# Shaping a minibinder for a Moorena RelE/ParE family toxin

The target is a RelE/ParE family toxin from a type II toxin-antitoxin system of the cyanobacterium Moorena.

Target sequence: MTFSMQKSALFMRQWRDYAQNYKNRAGVDVAERFIAAVEQALDFIKNNPYACALYDAGEGYEDLQVYQFRKWRLQGFPHAVLFRLEDNATILVEVLYAHKMHIPSRLMSDMEGI

Starting binder, 86 residues: SLRRRFRRLLRRQRRLHRRYAAAYRRLAALGILDPDDYEYEVMRFEFFQDDDFNFDDPDGARDVIQLLEDNEDELQDAYDDLMDML

A model of the two together, with the target as the first chain:
Amino acid sequence: MTFSMQKSALFMRQWRDYAQNYKNRAGVDVAERFIAAVEQALDFIKNNPYACALYDAGEGYEDLQVYQFRKWRLQGFPHAVLFRLEDNATILVEVLYAHKMHIPSRLMSDMEGI
Amino acid sequence: SLRRRFRRLLRRQRRLHRRYAAAYRRLAALGILDPDDYEYEVMRFEFFQDDDFNFDDPDGARDVIQLLEDNEDELQDAYDDLMDML
């Protein structure tokens, strides 16, 4: 099955902001590796959305289960892409979070803006 | 099974990654490599966790295994390069 991919405005802003932060802190080479790591993650997700595990936010966040988020970790960077599948073979790439972030509470807050 | 193969590859690569990180630290202590680059040069070979994958999708699982095999080749080459500097 061929999937189309849509990236949220929030995801695109997060991607840009993280890349700029790496450029400022560590230089252009690290920022370019980060951009490439996100691109590789999106390509994997587009080709293999079901290989990415369903995200379990844990106790107290059961309301998130309705969205059926899947999480895919970046190779070489401490970030993960969270995305959802729609019935029309569309991948909704919603957010890009750092692993140090408390993902369940941040995801709950961000989904309230939907 | 693809899950057993994945777990063996991941364990092997974690061990190789630790050796790479140790080699980097040794070369940085000798002044050959820049210690300020350590986080980024070592981090670029960090690997996935067991819970990142759904192995009920065999085509996706094969793609993940290929990704780990390719990453292992790159890590081995990088490790060999560091050992040549010692």
């Amino acid at each position: 099955m061929t999937f189309s991919m849509q990236k949220s405005a929030l995801f695109m802003r997060q991607w840009r902001d993280y890349a700029q932060n790496y450029k400022n802190r560590a230089g252009v080479d690290v920022a370019e590796r980060f951009i490439a790591a996100v691109e590789q993650a999106l390509d994997f997700i587009k080709n293999n959305p079901y290989a990415c595990a369903l995200y379990d936010a844990g106790e107290g966040y059961e309301d998130l289960q309705v969205y059926q988020f899947r999480k895919w970790r970046l190779q070489g960077f401490p970030h993960a892409v969270l995305f959802r599948l729609e019935d029309n073979a569309t991948i909704l790439v919603e957010v890009l979070y750092a692993h140090k972030m408390h993902i369940p509470s941040r995801l709950m807050s961000d989904m309230e803006g939907i | 099974s693809l899950r057993r193969r994945f777990r063996r590859l991941l364990r092997r690569q974690r061990r190789l990654h630790r050796r790479y990180a140790a080699a980097y630290r040794r070369l940085a202590a000798l002044g050959i490599l820049d210690p300020d680059d350590y986080e980024y040069e070592v981090m670029r070979f960090e690997f996935f966790q067991d819970d990142d994958f759904n192995f009920d999708d065999p085509d996706g699982a094969r793609d993940v295994i290929q990704l780990l095999e390719d990453n292992e080749d790159e890590l081995q080459d990088a490790y060999d390069d560091l050992m040549d500097m010692l």

The site spans a helical patch around target Y22, V30 and R33, a stretch of strand and loop from target K71 to P78, and a surface around target F44, N48 and Y50. The binder meets it with helix 2, helix 3 and the loop between them.

All structures and outcomes here are computed rather than measured, so each change in binding is a prediction. Every candidate is made from and compared with the reference, the best design so far.

## D57S

Q: What happens when serine replaces D57 in the binder's loop?

A: The modelled interface holds steady, and the reference stays. Serine nearly loses the aspartate's contact with target Y50, while binder L67 gains one with target F44. The Y50 contact appears dispensable in this setting.

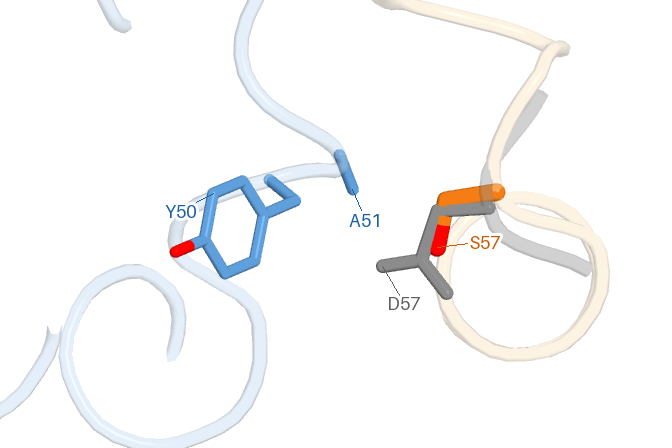
D57S beside target Y50 and A51, with the old side chain gray, the new one orange and target residues blue. The close-ups each come from a single predicted structure, whose polar contacts are dashed; the text counts only contacts that most of the models share.

## G60M

Q: How does methionine fare in place of G60 in binder helix 3?

A: The modelled interface deteriorates. Glycine only grazes target F44, N48 and A51, and with methionine the binder cannot be placed reliably. There may be too little room for a long side chain.

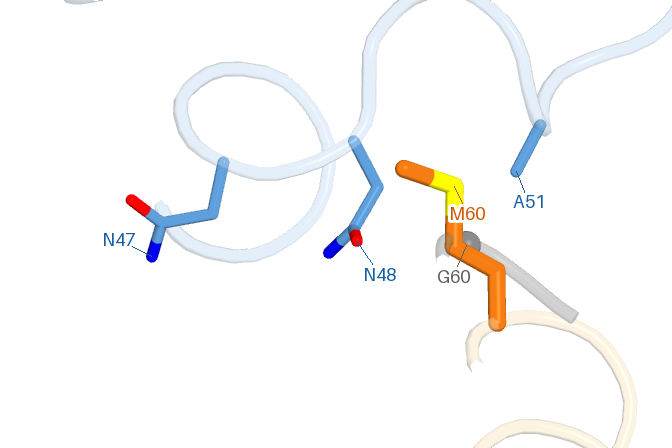
G60M with target N47, N48 and A51.

## Y40L

Q: What if Y40 in binder helix 2 becomes leucine?

A: Little changes in the modelled interface, so tyrosine stays. It lies against target Y22, A26 and V30, and its backbone hydrogen-bonds to target R33. Leucine keeps only the V30 contact, while binder L67 meets target F44. A smaller hydrophobic group seems adequate.

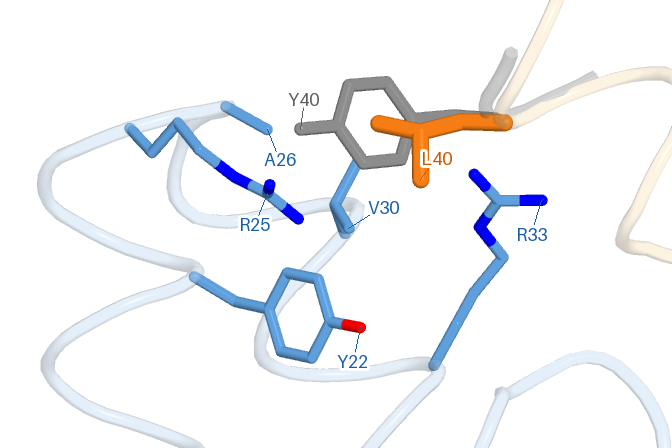
Y40L with target Y22, R25, A26, V30 and R33.

## R44P

Q: What does proline do in place of R44 in binder helix 2?

A: It makes the modelled interface deteriorate. Arginine merely brushes target R33 and G76, yet the candidate has no dependable binding mode. Proline lacks a backbone amide hydrogen and probably disrupts the helix.

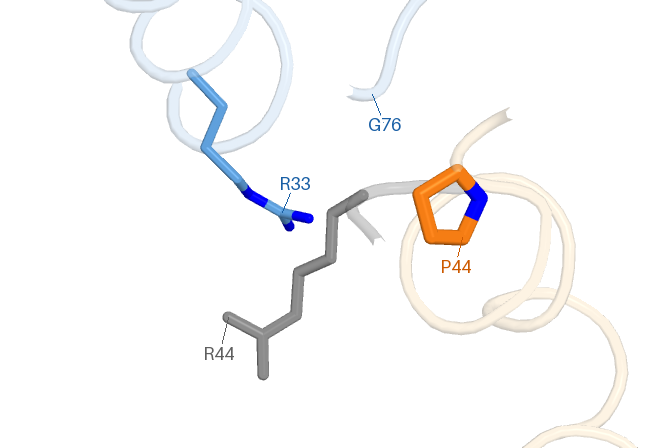
R44P laid onto the earlier design's pose, with target R33 and G76.

## F45Y

Q: What follows when F45 in binder helix 2 gains a hydroxyl as tyrosine?

A: The modelled interface improves, and this candidate becomes the reference. Neither ring touches the target consistently, so the effect is presumably indirect. Binder Y40 gains a hydrogen bond to target R25, binder R44 meets target R33, and binder F47 meets target Q75, while binder D57 leaves target Y50.

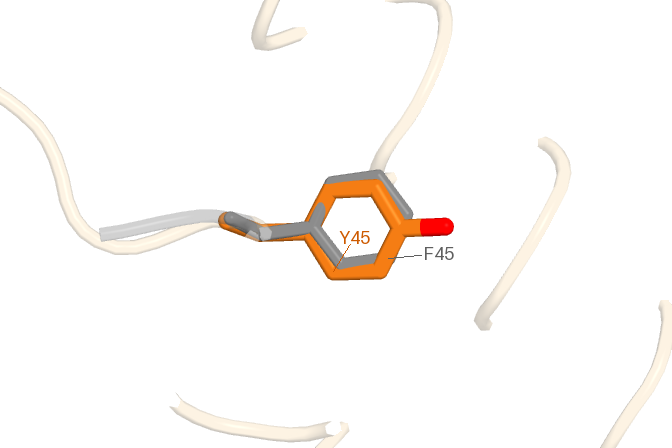
F45Y, with no target residue close enough to draw.

## V64A

Q: What comes of trimming V64 in binder helix 3 to alanine?

A: The modelled interface stays level, and valine is retained. Valine touches target F44 and W72, whereas alanine reaches only F44, and binder F48 loses contact with target R73. A methyl group against F44 may suffice.

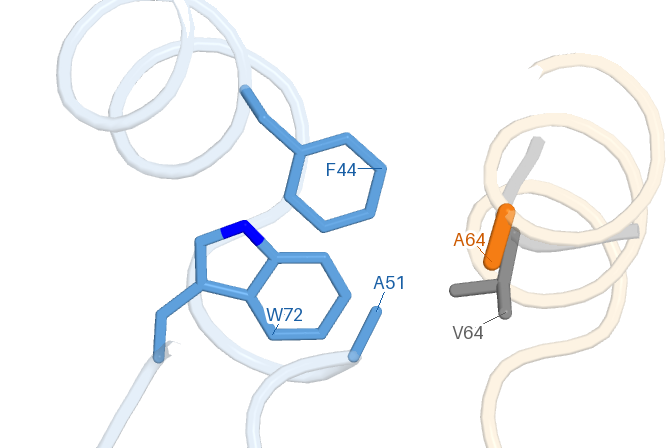
V64A with target F44, A51 and W72.

## E41Q

Q: What if E41 in binder helix 2 becomes glutamine?

A: The modelled interface deteriorates sharply. Glutamate forms a salt bridge with target R33, and with glutamine no credible complex emerges. Since the side chains are nearly the same size, the negative charge is probably what matters.

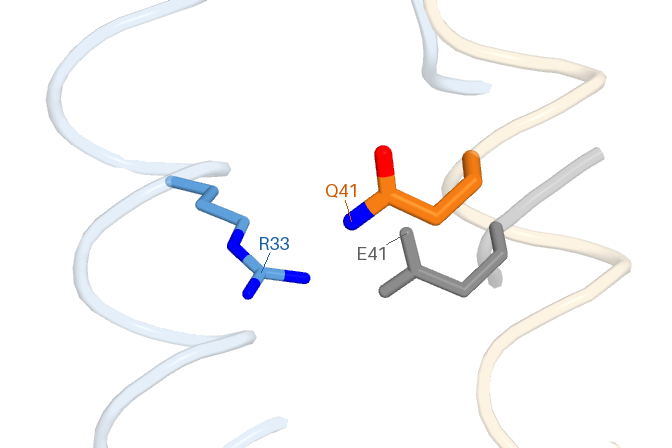
E41Q with target R33.

## E41F

Q: How does phenylalanine fare in place of binder E41?

A: Here too the modelled interface deteriorates greatly. The binder's placement becomes uncertain. An aromatic ring can stack on arginine, but apparently cannot replace the salt bridge to target R33.

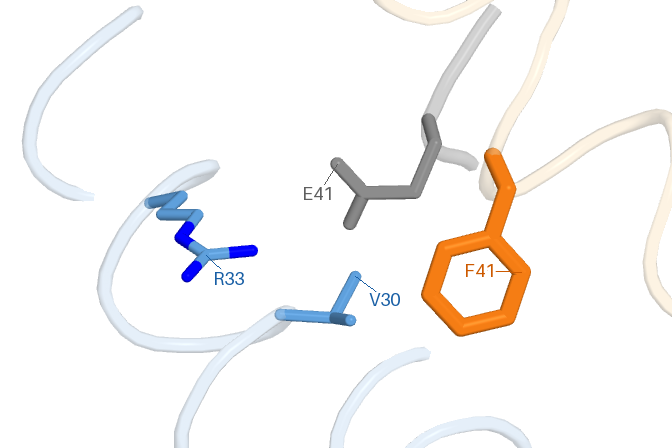
E41F with target V30 and R33.

## R44E

Q: What happens when glutamate reverses the charge of binder R44?

A: The modelled interface deteriorates. Arginine rests against target R33 despite their like charges. Glutamate instead forms a salt bridge with target R25, hydrogen-bonds to target Y22 and touches target P78.

Its neighbours rearrange too. Binder Y45 reaches target Q75 and G76, but binder Y40 loses target V30 and R33, and binder M43 loses target F77. The new pairing may draw helix 2 out of a better position.

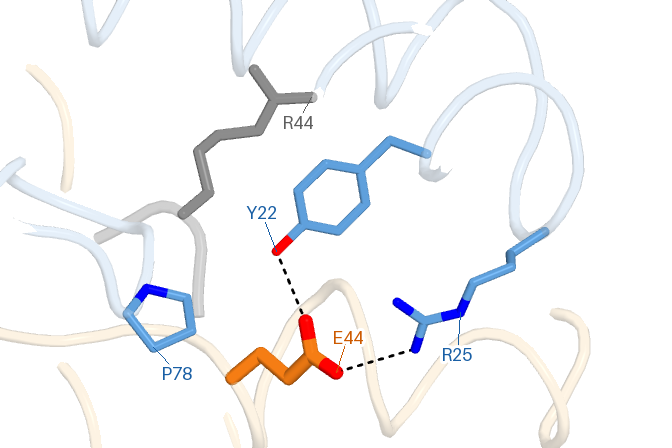
R44E with target Y22, R25 and P78, the old binder laid onto the new pose.

## Y40D

Q: What does aspartate do in place of binder Y40?

A: With it, the modelled interface deteriorates. Tyrosine covers target Y22, A26 and V30 and hydrogen-bonds to target R25 and R33, while aspartate scarcely reaches A26. New loop contacts with target W72 and R73 apparently cannot offset uncovering this largely nonpolar patch.

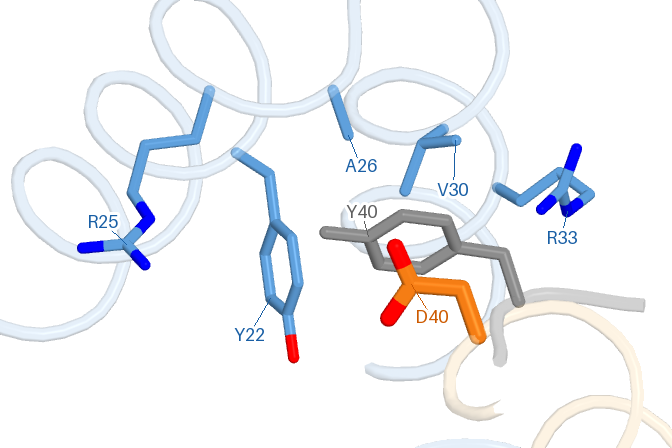
Y40D with target Y22, R25, A26, V30 and R33.

## F48Y

Q: What if F48 in the binder's loop becomes tyrosine?

A: The modelled interface is about as good as before, and the reference stands. Phenylalanine touches target R73, while tyrosine adds a backbone hydrogen bond to it and reaches target G76, F77 and P78. Binder Q49 and D50 also gain interactions with R73 as binder D52 stops packing against it. Added contacts need not mean stronger predicted binding.

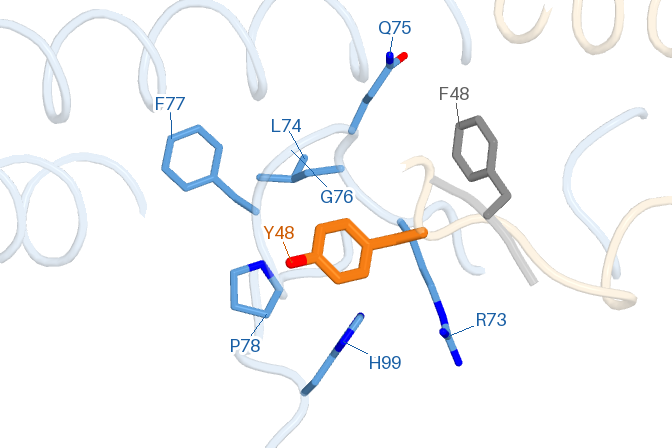
F48Y with target R73, L74, Q75, G76, F77, P78 and H99.

## Y40R

Q: How does arginine fare in place of binder Y40?

A: The modelled interface deteriorates severely. Tyrosine's hold on the helical patch gives way to an unreliable placement. Repulsion from target R25 and R33 is plausible, and with leucine tolerated and aspartate harmful, the position seems to prefer an uncharged, hydrophobic group.

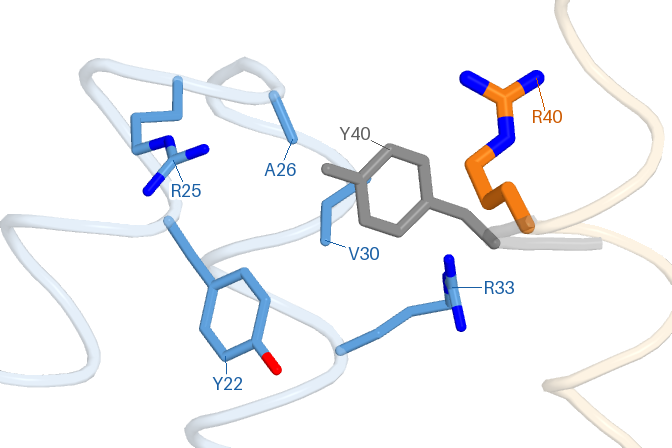
Y40R with target Y22, R25, A26, V30 and R33.

## R44D+F47E+Q49D

Q: What happens when binder R44, F47 and Q49 all turn acidic?

A: The modelled interface deteriorates steeply. The original residues touch target R33, Q75 and R73, respectively, and the candidate finds no trustworthy position. No single substitution can be blamed, but nearby target arginines evidently do not guarantee that acids will fit.

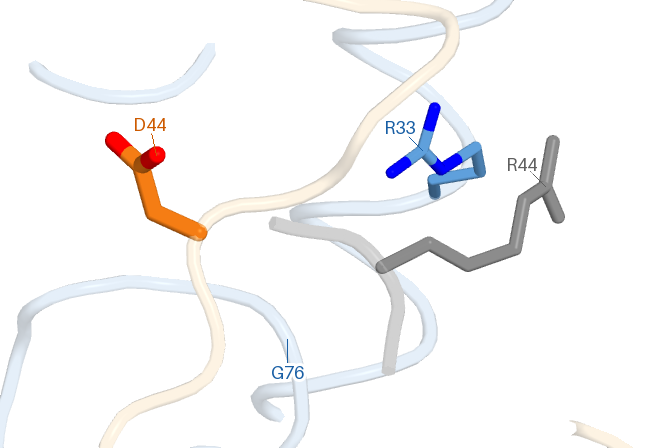
R44D with target R33 and G76, the candidate laid onto the earlier design's pose.

## F53V

Q: What follows when F53 in the binder's loop shrinks to valine?

A: The modelled interface improves, so F53V joins F45Y in the reference. Both side chains touch target W72. Binder D57 regains target Y50 and hydrogen-bonds to the backbone of target A51, and binder F47 meets target L74. Binder Y40 loses its bond to target R25, and binder F48 leaves target R73. The smaller side chain may let the loop settle more comfortably.

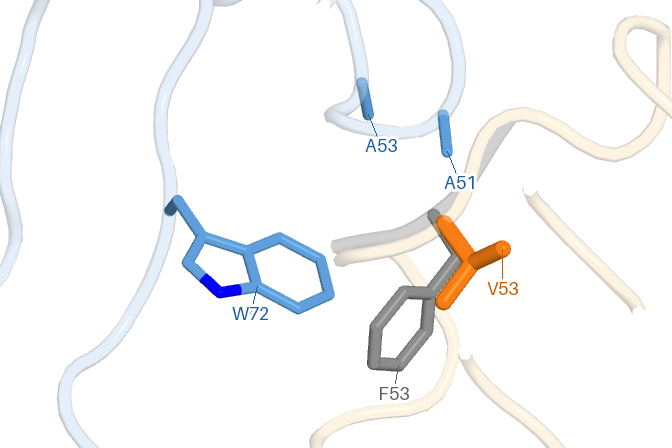
F53V with target A51, A53 and W72.

## M43T

Q: What if threonine replaces M43 in binder helix 2?

A: The modelled interface deteriorates. Methionine lies across target G76, F77 and P78, whereas threonine only skims G76, and binder F47 loses target L74. Reaching this target loop probably takes a long, flexible, nonpolar side chain.

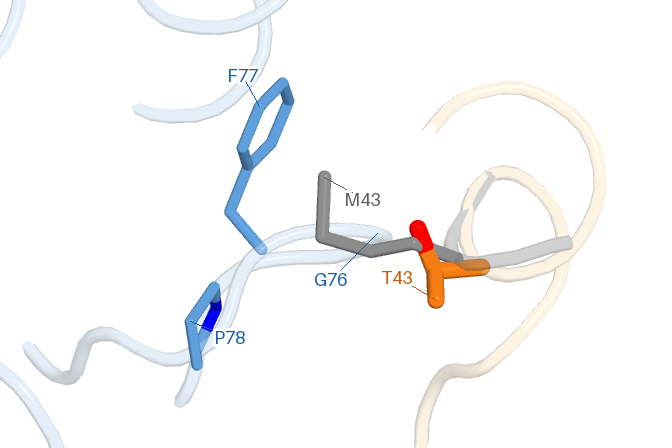
M43T with target G76, F77 and P78.

## M43T+D57I+D63S

Q: How does binder M43T fare alongside D57I and D63S?

A: Again the modelled interface deteriorates. Threonine hardly reaches target G76, isoleucine touches target Y50 and A51 without aspartate's hydrogen bond, and serine loses the bond to target N48. Binder Y40 also loses its backbone bond to target R33. M43T is harmful alone and may explain the result, leaving the other effects unresolved.

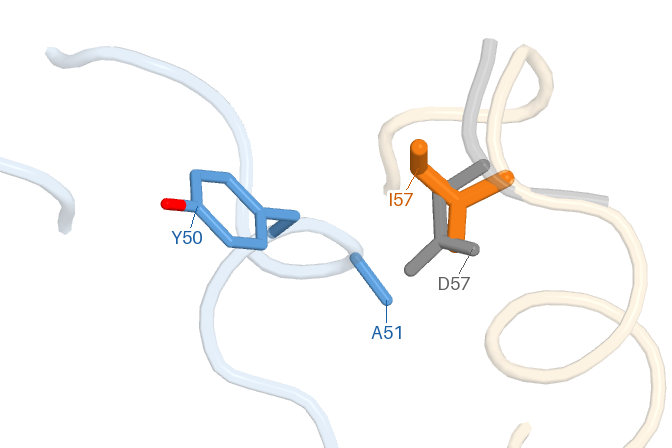
D57I with target Y50 and A51.

## D63A

Q: What does alanine do in place of D63 in binder helix 3?

A: The modelled interface improves, and D63A enters the reference. Aspartate touches and hydrogen-bonds to target N48, while alanine sits against target F44. Binder F47 loses target L74. Alanine favors helices and is easier to bury than a charge, either of which could outweigh the lost bond.

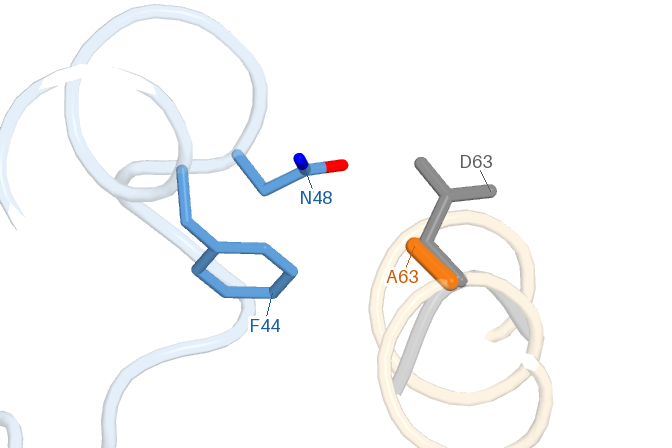
D63A with target F44 and N48.

## D52L

Q: What happens when D52 in the binder's loop becomes leucine?

A: The modelled interface neither gains nor loses appreciably, so aspartate stays. Leucine gives up the salt bridge to target R73 but lies against target K71, W72 and R73, keeping the backbone hydrogen bond with target A53. Binder F48 also meets R73. Packing may compensate for the missing charge.

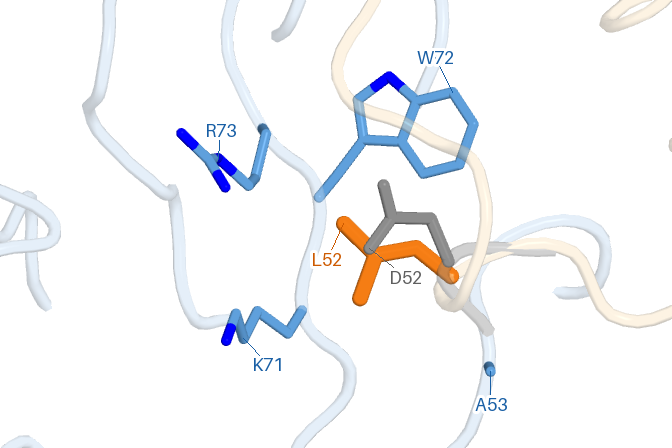
D52L with target A53, K71, W72 and R73.

## F48N+Q49I+N71R

Q: What comes of combining F48N and Q49I in the binder's loop with N71R in helix 3?

A: The modelled interface improves, and the reference takes all three. Binder residue 48 leaves target W72 and hydrogen-bonds to target Q75 and the backbone of target F77. Binder residue 49, previously just brushing target R73, now covers W72, which binder V53 releases. Binder R71 keeps asparagine's hydrogen bond to target Q75 and adds packing.

Salt bridges also form from binder D50 to target R73 and from binder D52 to target K71. The loop seems to redistribute its polar and nonpolar roles, though no substitution can be credited alone.

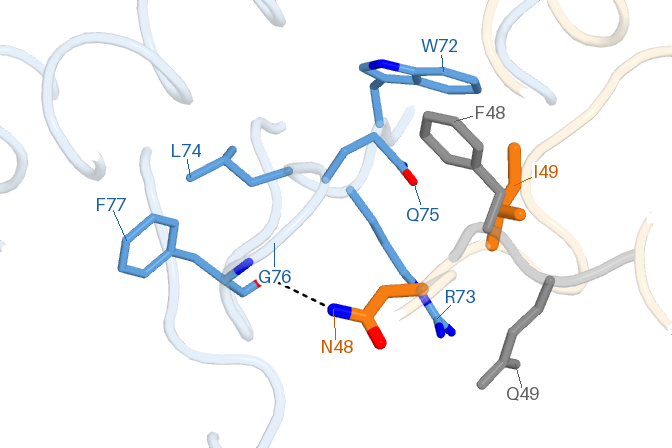
F48N+Q49I with target W72, R73, L74, Q75, G76 and F77.

## F45Y+F48N+Q49I+F53V+D63A+N71R

The best design overall carries these six substitutions. Its modelled interface improves greatly on the start and is predicted with confidence.

Final sequence: SLRRRFRRLLRRQRRLHRRYAAAYRRLAALGILDPDDYEYEVMRYEFNIDDDVNFDDPDGARAVIQLLEDREDELQDAYDDLMDML

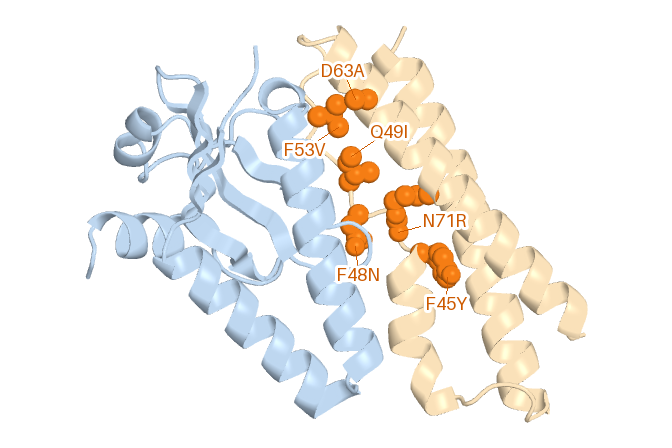
The whole final complex, with the target pale blue, the binder pale orange and side chains that differ from the start as orange spheres.

## What this target wants from a binder

On binder helix 2, the predictions favor glutamate at 41 to pair with target R33, tyrosine or leucine at 40 against target V30, and a long nonpolar side chain at 43 against target F77. Arginine is the best residue tried at binder 44, and tyrosine at 45 seems to help indirectly.

In the binder's loop, they favor valine over phenylalanine at 53 and, as a set with binder R71 beside target Q75, asparagine at 48 and isoleucine at 49. Backbone hydrogen bonds join binder 52 and 54 to target A53 and A51. Binder D50 and D52 meet the target's basic strand, although leucine serves as well at 52. On helix 3, small nonpolar side chains at 63 and 64 suit target F44.

The predictions argue against removing the charge at binder 41, adding one at 40, shortening 43 to threonine, placing proline or glutamate at 44, acidifying 44, 47 and 49 together, or putting a side chain as bulky as methionine at 60.